# An antibody Fv against the RNA polymerase subunit Rpo11

An arginine on a loop near the N terminus is the most distinctive residue of this site, and the starting antibody surrounds it with acidic and aromatic side chains. The target is the DNA-directed RNA polymerase subunit Rpo11 from Candidatus Thermoplasmatota. All structures here are computer models, and every binding outcome is a prediction drawn from them.

Target sequence: MTDMGFEVLERERYRIKLRVKNYDNTYLRPLYEELLNDEMVEFAKLYIDHPVLSDPILEVRVREGKPQNAIKRAARRLSNVFQKLLNQLETSLS

Starting Fv: VH: QVQLQESGAEVMKPGASVKISCKATGYTDTETATEWVKQRPGHGLEWIGEIFLEDGESYYNEKFKGKATFTADTSSNTAYMQLSSLTSEDSAVYYCARSIKLRDYWGQGTTLTVSS VL: DIELTQSPATLSVTPGDSVSLSCRASQSVNNYLHWYQQKSHESPRLLIKYASTRASGIPSRFSGSGSGTDFTLSINSVETEDFGMYFCQQDEQDVDTFGGGTKLEIK

In silico complex, binder last:
Amino acid sequence: MTDMGFEVLERERYRIKLRVKNYDNTYLRPLYEELLNDEMVEFAKLYIDHPVLSDPILEVRVREGKPQNAIKRAARRLSNVFQKLLNQLETSLS
Amino acid sequence: QVQLQESGAEVMKPGASVKISCKATGYTDTETATEWVKQRPGHGLEWIGEIFLEDGESYYNEKFKGKATFTADTSSNTAYMQLSSLTSEDSAVYYCARSIKLRDYWGQGTTLTVSS
Amino acid sequence: DIELTQSPATLSVTPGDSVSLSCRASQSVNNYLHWYQQKSHESPRLLIKYASTRASGIPSRFSGSGSGTDFTLSINSVETEDFGMYFCQQDEQDVDTFGGGTKLEIK
Repeated sequence: MTDMGFEVLERERYRIKLRVKNYDNTYLRPLYEELLNDEMVEFAKLYIDHPVLSDPILEVRVREGKPQNAIKRAARRLSNVFQKLLNQLETSLS
Repeated sequence: QVQLQESGAEVMKPGASVKISCKATGYTDTETATEWVKQRPGHGLEWIGEIFLEDGESYYNEKFKGKATFTADTSSNTAYMQLSSLTSEDSAVYYCARSIKLRDYWGQGTTLTVSS
Repeated sequence: DIELTQSPATLSVTPGDSVSLSCRASQSVNNYLHWYQQKSHESPRLLIKYASTRASGIPSRFSGSGSGTDFTLSINSVETEDFGMYFCQQDEQDVDTFGGGTKLEIK
């Protein structure tokens, strides 16, 4: 299985622009939403010109810290959400 | 609360190198930068650059590339700035600063005097 | 680099006066403009962040306004503890810059 990956297009002190390789909307859209909930993220932009012919572009600017760390935090929070869901389901079925 | 403690004042000869330290206590977030600022009378404040303790990633003001070198010791929560090939233009007070929601915490300053 | 120009260079006032300090950027910094106070022999202290938001523990007599290129720090009824240097700083670009400062001194 080919995992979703990132190609760095632009990298600045507070802003990063990435091309998303092996696009998977199952992960990309929720990741983007978690970025929007991060208080250190000034903006996140997700561009999808053509879902088959072009790779999506994710752009993130932070108020402080590193923009790539905001993406890591968003991914971590998303992982925690799914773990919580799994735990709640198991409790309900026992 | 966060406190930044810089190393003590230094008197150096031209051509020498000096290493200034900045130790943070009460601070657990390594994802924010430790920043360095130079202050000379009559020249105001100049941003030298920043370093992230988590991985040593650094950004330099182009004016200070070759003059300043940042390193970090994550285990002791300490950032370092080395100044090389000292001249009288390097005589200044050097501050470290860290942000929890924008540069709220400053060290006490390290006075560097370079004289022959 | 974005140049920040502060005016006036020196402002002489009596405690109780209200004052305004100006900072002008050579190009837009949006709201990425911050104000610091520095008293004699002390480190800088953050007063205002993002043009208008007071930092934690800063008295309400300090306020900031402006956006883009023109910014103002206002001190309503200056107290004796307020005398010192005031700097603006921007971090909209990859390289931070500071204004030259305004000295607030007793008349």

Numbering runs sequentially along each chain. The arginine is target Arg13, which meets heavy-chain Glu35, Trp47, Glu50 and Tyr59 and light-chain Asp94 and Asp96. A second target loop, Arg63 to Lys66, faces heavy-chain CDR-H2 and CDR-H3. Each variant is built on, and compared with, the incumbent, the best design so far.

## Heavy-chain D55Y

Predicted affinity decreases sharply with D55Y. Asp55 in CDR-H2 forms a salt bridge with target Lys66, which a bulky, neutral tyrosine cannot reproduce. The variant cannot be placed reliably on the target, so blaming the lost charge is an inference.

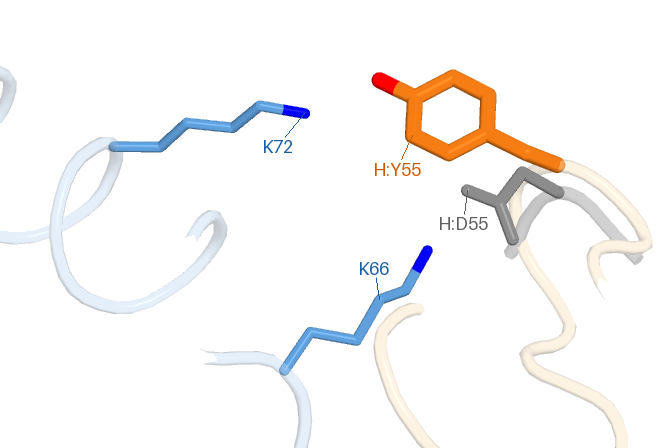
Heavy-chain D55Y laid onto the earlier pose near target Lys66 and Lys72, with the old side chain gray, the new one orange and target residues blue. These views use one predicted model apiece and draw its polar contacts as dashes; the text follows the consensus of the predictions, so the two can differ.

## Heavy-chain F52Y

F52Y is predicted to boost binding and becomes the incumbent. Both rings lie against target Gly65 and Lys66, while heavy-chain Glu57 loses its packing with Lys66. The added hydroxyl may suit the exposed backbone of this loop, but the contacts here show no clear source for the gain.

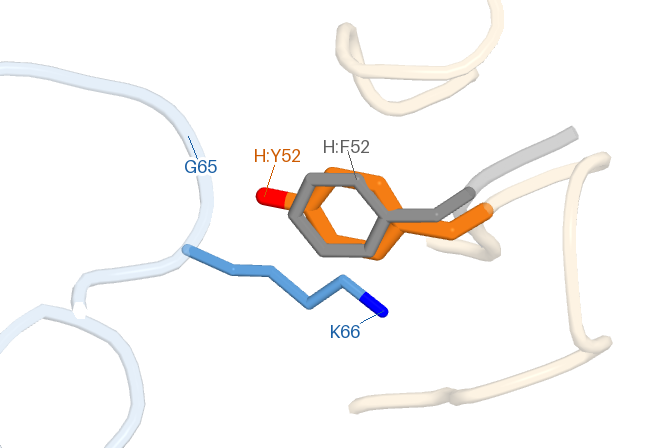
Heavy-chain F52Y beside target Gly65 and Lys66.

## Heavy-chain Y59M

Y59M leaves predicted affinity essentially unchanged, so Tyr59 stays. Methionine takes over this CDR-H2 position's packing against target Arg13, with small gains and losses elsewhere. A flexible nonpolar chain apparently covers the arginine about as well as a ring does.

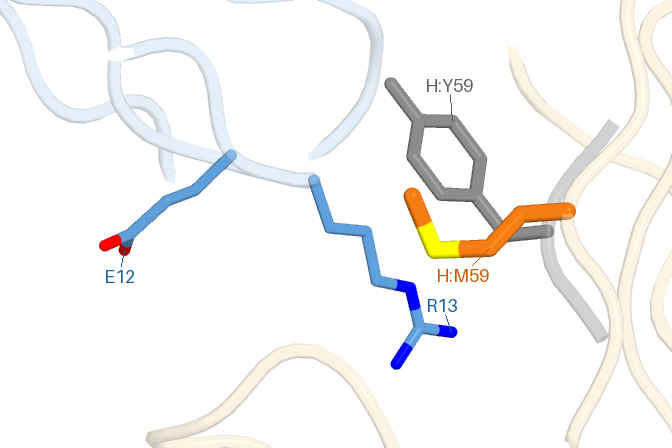
Heavy-chain Y59M near target Glu12 and Arg13.

## Heavy-chain E31W with light-chain D96W

Together, E31W and D96W are predicted to diminish binding severely. Heavy-chain Glu31 in CDR-H1 touches target Asn69 and pairs with Arg73, while light-chain Asp96 in CDR-L3 pairs with Arg13. Each mutation trades a complementary charge for a large indole. No dependable pose emerges, and the damage cannot be apportioned between them.

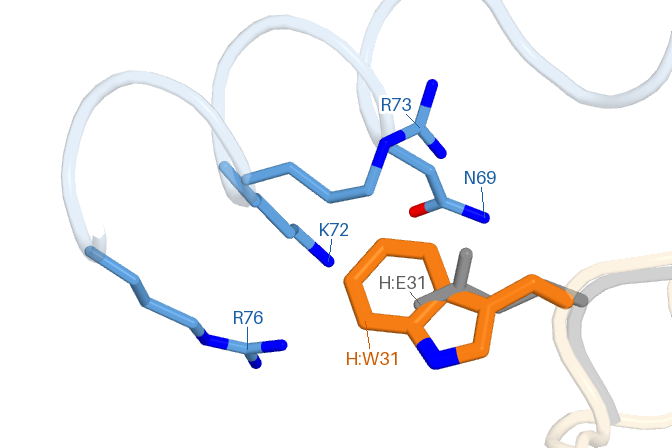
Heavy-chain E31W near target Asn69, Lys72, Arg73 and Arg76.

## Heavy-chain Y52L

With Y52L, predicted affinity decreases, and tyrosine is retained. Leucine still touches target Gly65 and Lys66, but salt bridges from heavy-chain Glu54 to target Lys66 and from heavy-chain Glu57 to target Arg11 disappear. Some new packing nearby does not compensate. A flat ring may seat CDR-H2 better than a branched side chain.

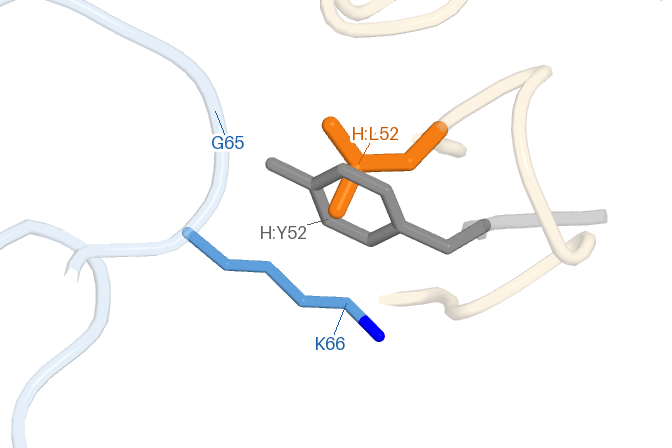
Heavy-chain Y52L beside target Gly65 and Lys66.

## Light-chain Q93T

Q93T makes no appreciable difference to predicted binding and is not kept. Glutamine and threonine alike only graze target Arg13 and Tyr14, so this CDR-L3 side chain has little to gain or lose.

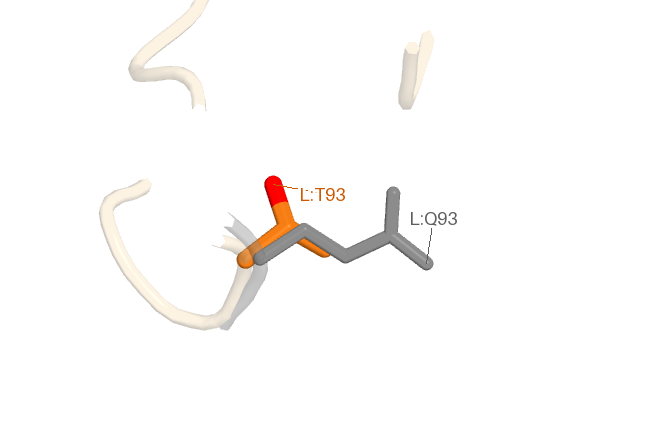
Light-chain Q93T, with no target residue close enough to draw.

## Light-chain N31H with light-chain D91N

Predicted affinity increases with N31H and D91N, and both enter the incumbent. In CDR-L1, Asn31 has no lasting target contact, whereas His31 hydrogen-bonds to target Glu42, a bond that light-chain Tyr32 gives up. In CDR-L3, Asp91 only skirts target Tyr14 and Arg61, whereas Asn91 rests against Tyr14 and makes a backbone hydrogen bond with Arg61.

Histidine's longer reach could help, as could a neutral amide beside the target's ring. Neither mutation is tested alone, so the credit belongs to the pair.

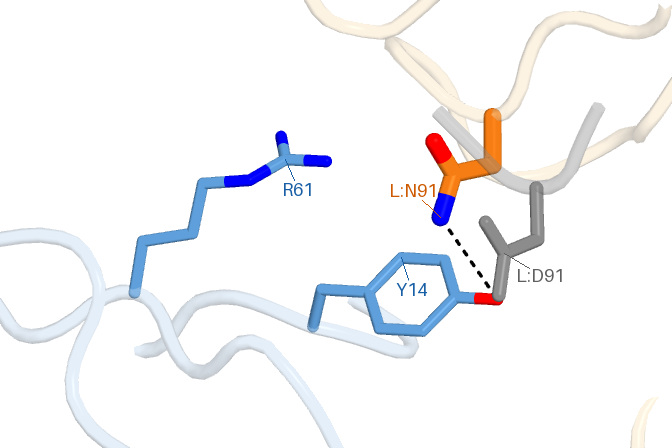
Light-chain D91N beside target Tyr14 and Arg61.

## Light-chain D96Y

D96Y is predicted to diminish binding, so Asp96 remains. Tyrosine lies against target Arg13 and Tyr14 and hydrogen-bonds to the latter, but the salt bridge to Arg13 is gone. Light-chain Asn91 also loses its packing with Tyr14, and light-chain Glu92 its backbone bond with target Arg61. A small acid seems to fit here better than a ring that disturbs its neighbors.

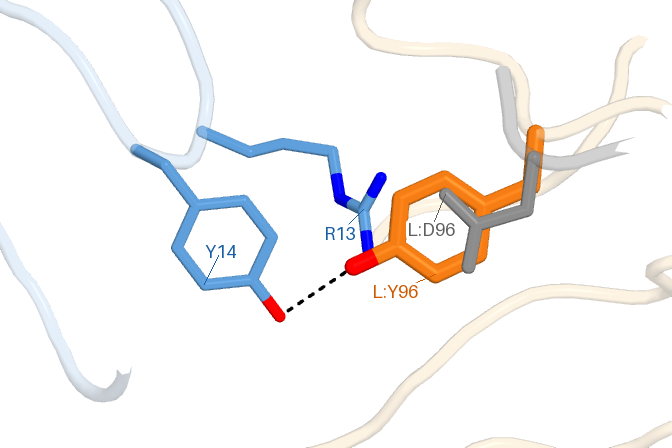
Light-chain D96Y beside target Arg13 and Tyr14.

## Light-chain Y50F

Y50F is predicted to boost binding and is carried forward. Tyr50 in CDR-L2 lies against target Arg63 and hydrogen-bonds to its backbone, and phenylalanine keeps only the packing. The contacts do not explain why losing a bond helps. Possibly it never repays the cost of stripping water from the hydroxyl.

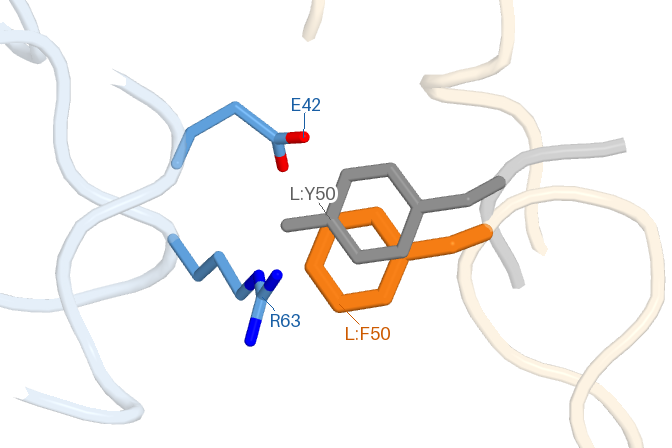
Light-chain Y50F near target Glu42 and Arg63.

## Light-chain N91K with light-chain D96P

Combining N91K and D96P decreases predicted affinity, and both are dropped. In the incumbent, Asn91 packs with and hydrogen-bonds to target Tyr14, while lysine offers only a backbone bond with Arg61. Pro96 touches target Arg13 but cannot replace the aspartate's salt bridge. CDR-L3 becomes more positive beside the target's arginines, a plausible penalty, though either mutation could be responsible.

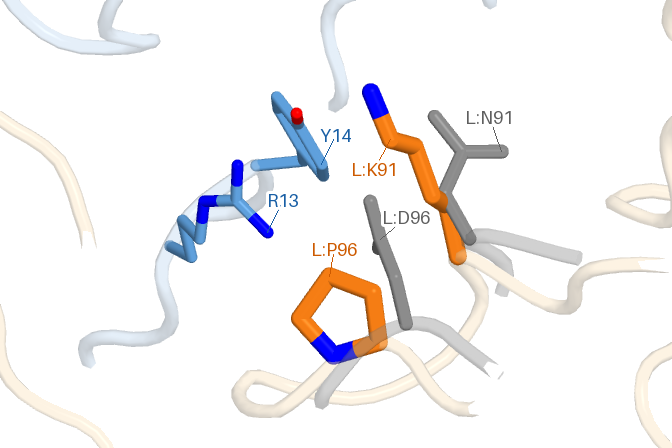
Light-chain N91K and D96P near target Arg13 and Tyr14.

## Light-chain Q93T revisited

On the present incumbent, Q93T again leaves predicted binding level, and glutamine stays. Threonine brushes only target Arg13, where glutamine also brushes Tyr14. Light-chain Asn91 loses its hydrogen bond to Tyr14 at no evident cost, suggesting that this bond is not decisive.

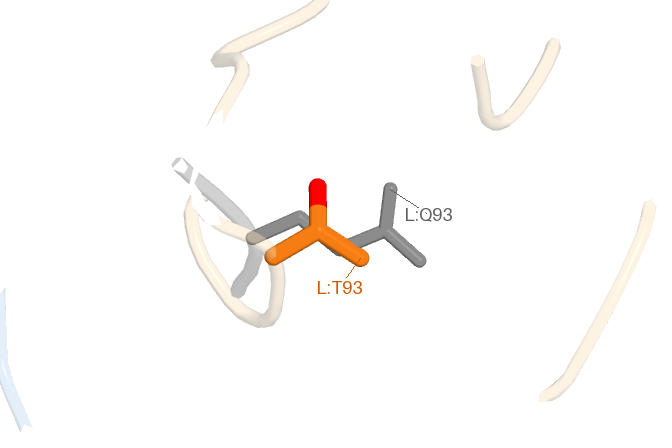
Light-chain Q93T on the later design, with no target residue near enough to show.

## Heavy-chain T32R with light-chain Q93E

Predicted affinity decreases steeply when T32R accompanies Q93E. Heavy-chain Arg32 in CDR-H1 keeps threonine's packing with target Glu64 but brings a positive charge close to target Arg73. In CDR-H3, Ser99 loses its hydrogen bond to target Glu64, and Leu102 its packing with Met40 and Arg63. Light-chain Glu93 stays as peripheral as glutamine. Repulsion and crowding from the new arginine are the likelier cause, but it is not tested separately.

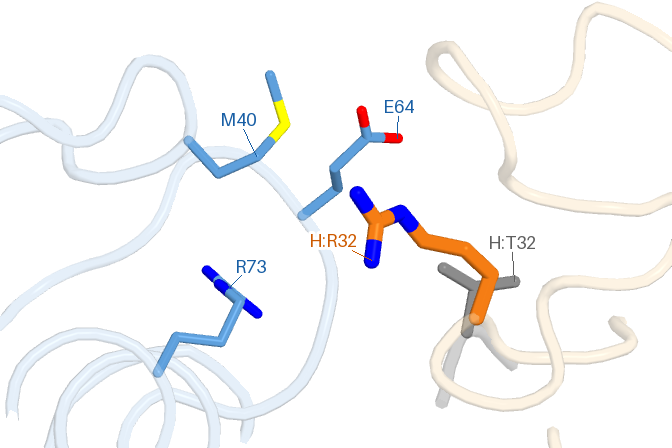
Heavy-chain T32R near target Met40, Glu64 and Arg73.

## Heavy-chain D55F

D55F is predicted to diminish binding greatly and is set aside. The aspartate's salt bridge to target Lys66 vanishes and the Fv shifts, placing the phenylalanine against target Asn69, Lys72, Arg73 and Arg76. Heavy-chain Glu35, Trp47 and Glu50 lose contacts with target Arg13. Taken with D55Y, this suggests that a small acid here helps hold the pose in a way an aromatic ring cannot.

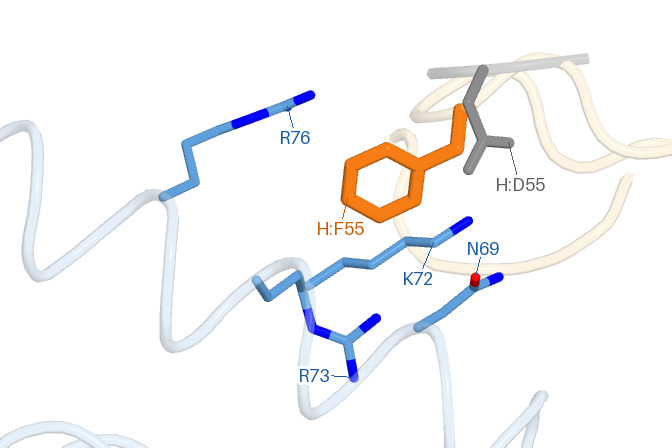
Heavy-chain D55F near target Asn69, Lys72, Arg73 and Arg76, with the old binder laid onto the new pose.

## Light-chain V29I

Predicted affinity holds steady with V29I, and the incumbent stands. Neither valine nor isoleucine at this CDR-L1 position makes persistent contact with the target, so the extra carbon has nothing there to engage.

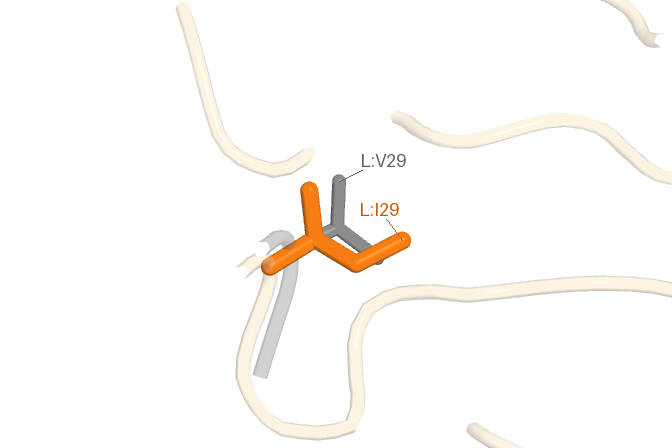
Light-chain V29I, with no target residue in drawing range.

## Light-chain E92S

E92S is neutral for predicted binding and is not adopted. This CDR-L3 position hydrogen-bonds to target Arg61 through its backbone, which serine does just as glutamate does. The acidic side chain appears dispensable.

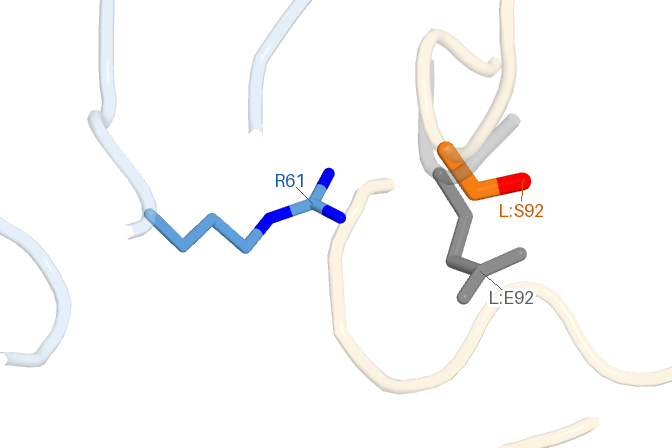
Light-chain E92S beside target Arg61.

## Heavy-chain E50G

E50G leaves predicted affinity about where it is, and Glu50 is kept. That is surprising, since this CDR-H2 glutamate both packs against and pairs with target Arg13, and glycine does neither. Heavy-chain Glu35 and light-chain Asp96 may already satisfy the arginine's charge.

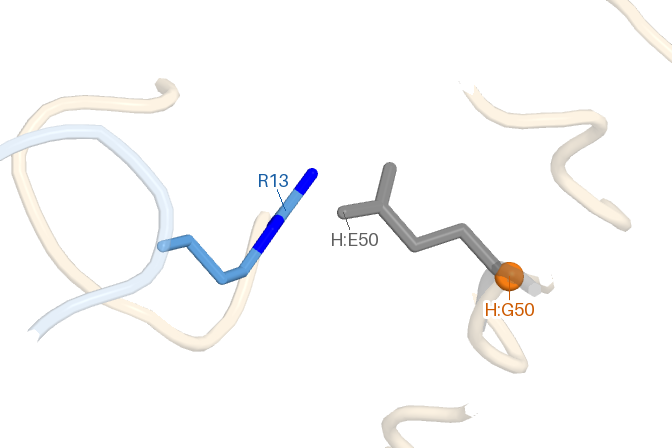
Heavy-chain E50G beside target Arg13.

## Light-chain H31Y

H31Y is predicted to diminish binding, so histidine stays. Tyrosine preserves the hydrogen bond to target Glu42 and adds packing against it, while light-chain Asp94 loses its packing with target Arg13. That loss also occurs with E92S without penalty, so the contacts leave this result unexplained.

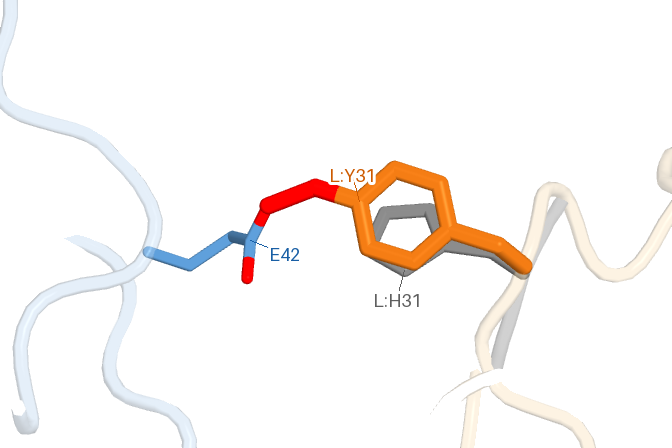
Light-chain H31Y beside target Glu42.

## Heavy-chain Y52L revisited

This time Y52L decreases predicted affinity by a wide margin. In the incumbent, Tyr52 now hydrogen-bonds to the backbone of target Gly65 as well as covering Gly65 and Lys66. Leucine touches only Lys66. That lysine loses its salt bridges with heavy-chain Glu54 and Asp55 and pairs with heavy-chain Glu50 instead, while Glu54 turns to target Lys72. Both leucine variants suggest that the ring helps organize the acids of CDR-H2.

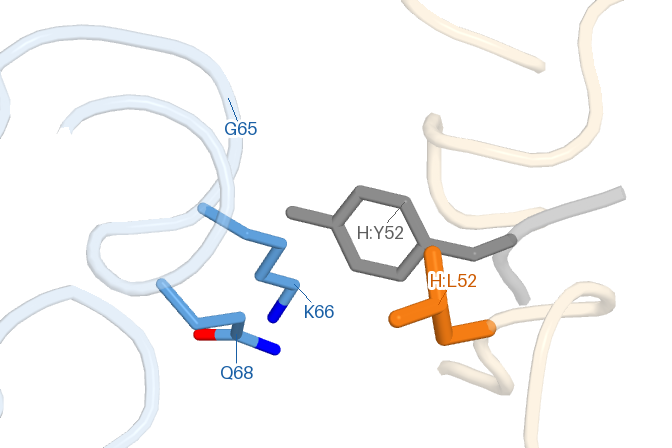
Heavy-chain Y52L near target Gly65, Lys66 and Gln68.

## The final design and what the target wants

The best design carries heavy-chain F52Y and light-chain N31H, Y50F and D91N. Its predicted binding is far better than that of the start, although the modeled interface is only moderately confident.

Final Fv: VH: QVQLQESGAEVMKPGASVKISCKATGYTDTETATEWVKQRPGHGLEWIGEIYLEDGESYYNEKFKGKATFTADTSSNTAYMQLSSLTSEDSAVYYCARSIKLRDYWGQGTTLTVSS VL: DIELTQSPATLSVTPGDSVSLSCRASQSVNHYLHWYQQKSHESPRLLIKFASTRASGIPSRFSGSGSGTDFTLSINSVETEDFGMYFCQQNEQDVDTFGGGTKLEIK

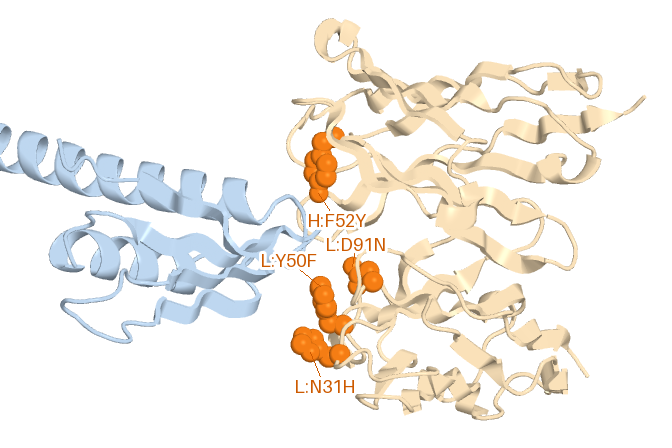
The final complex, with the target pale blue, the binder pale orange and side chains that differ from the start as orange spheres.

The predictions favor an acidic binder surface with a few well-placed rings. At target Gly65 and Lys66, they favor tyrosine at heavy-chain 52 and aspartate at 55, supported by Glu54 and Glu57. Target Arg13 is best served by aspartate at light-chain 96, alongside heavy-chain Glu35 and nonpolar cover from heavy-chain Trp47 and Tyr59. Heavy-chain Glu31 pairs with target Arg73, and CDR-H3 holds target Glu64, though neither is tested in isolation.

On the light chain, the models prefer phenylalanine at 50 against target Arg63, and the combination of His31 facing target Glu42 with Asn91 facing target Tyr14. Light-chain 29, 92 and 93 and heavy-chain 50 and 59 each tolerate a substitution without predicted gain.

The predictions argue against aromatic replacements for heavy-chain Asp55 or light-chain Asp96, leucine at heavy-chain 52 and tyrosine at light-chain 31. More tentatively, since the evidence comes from paired mutations, they disfavor new positive charge near the target's arginines.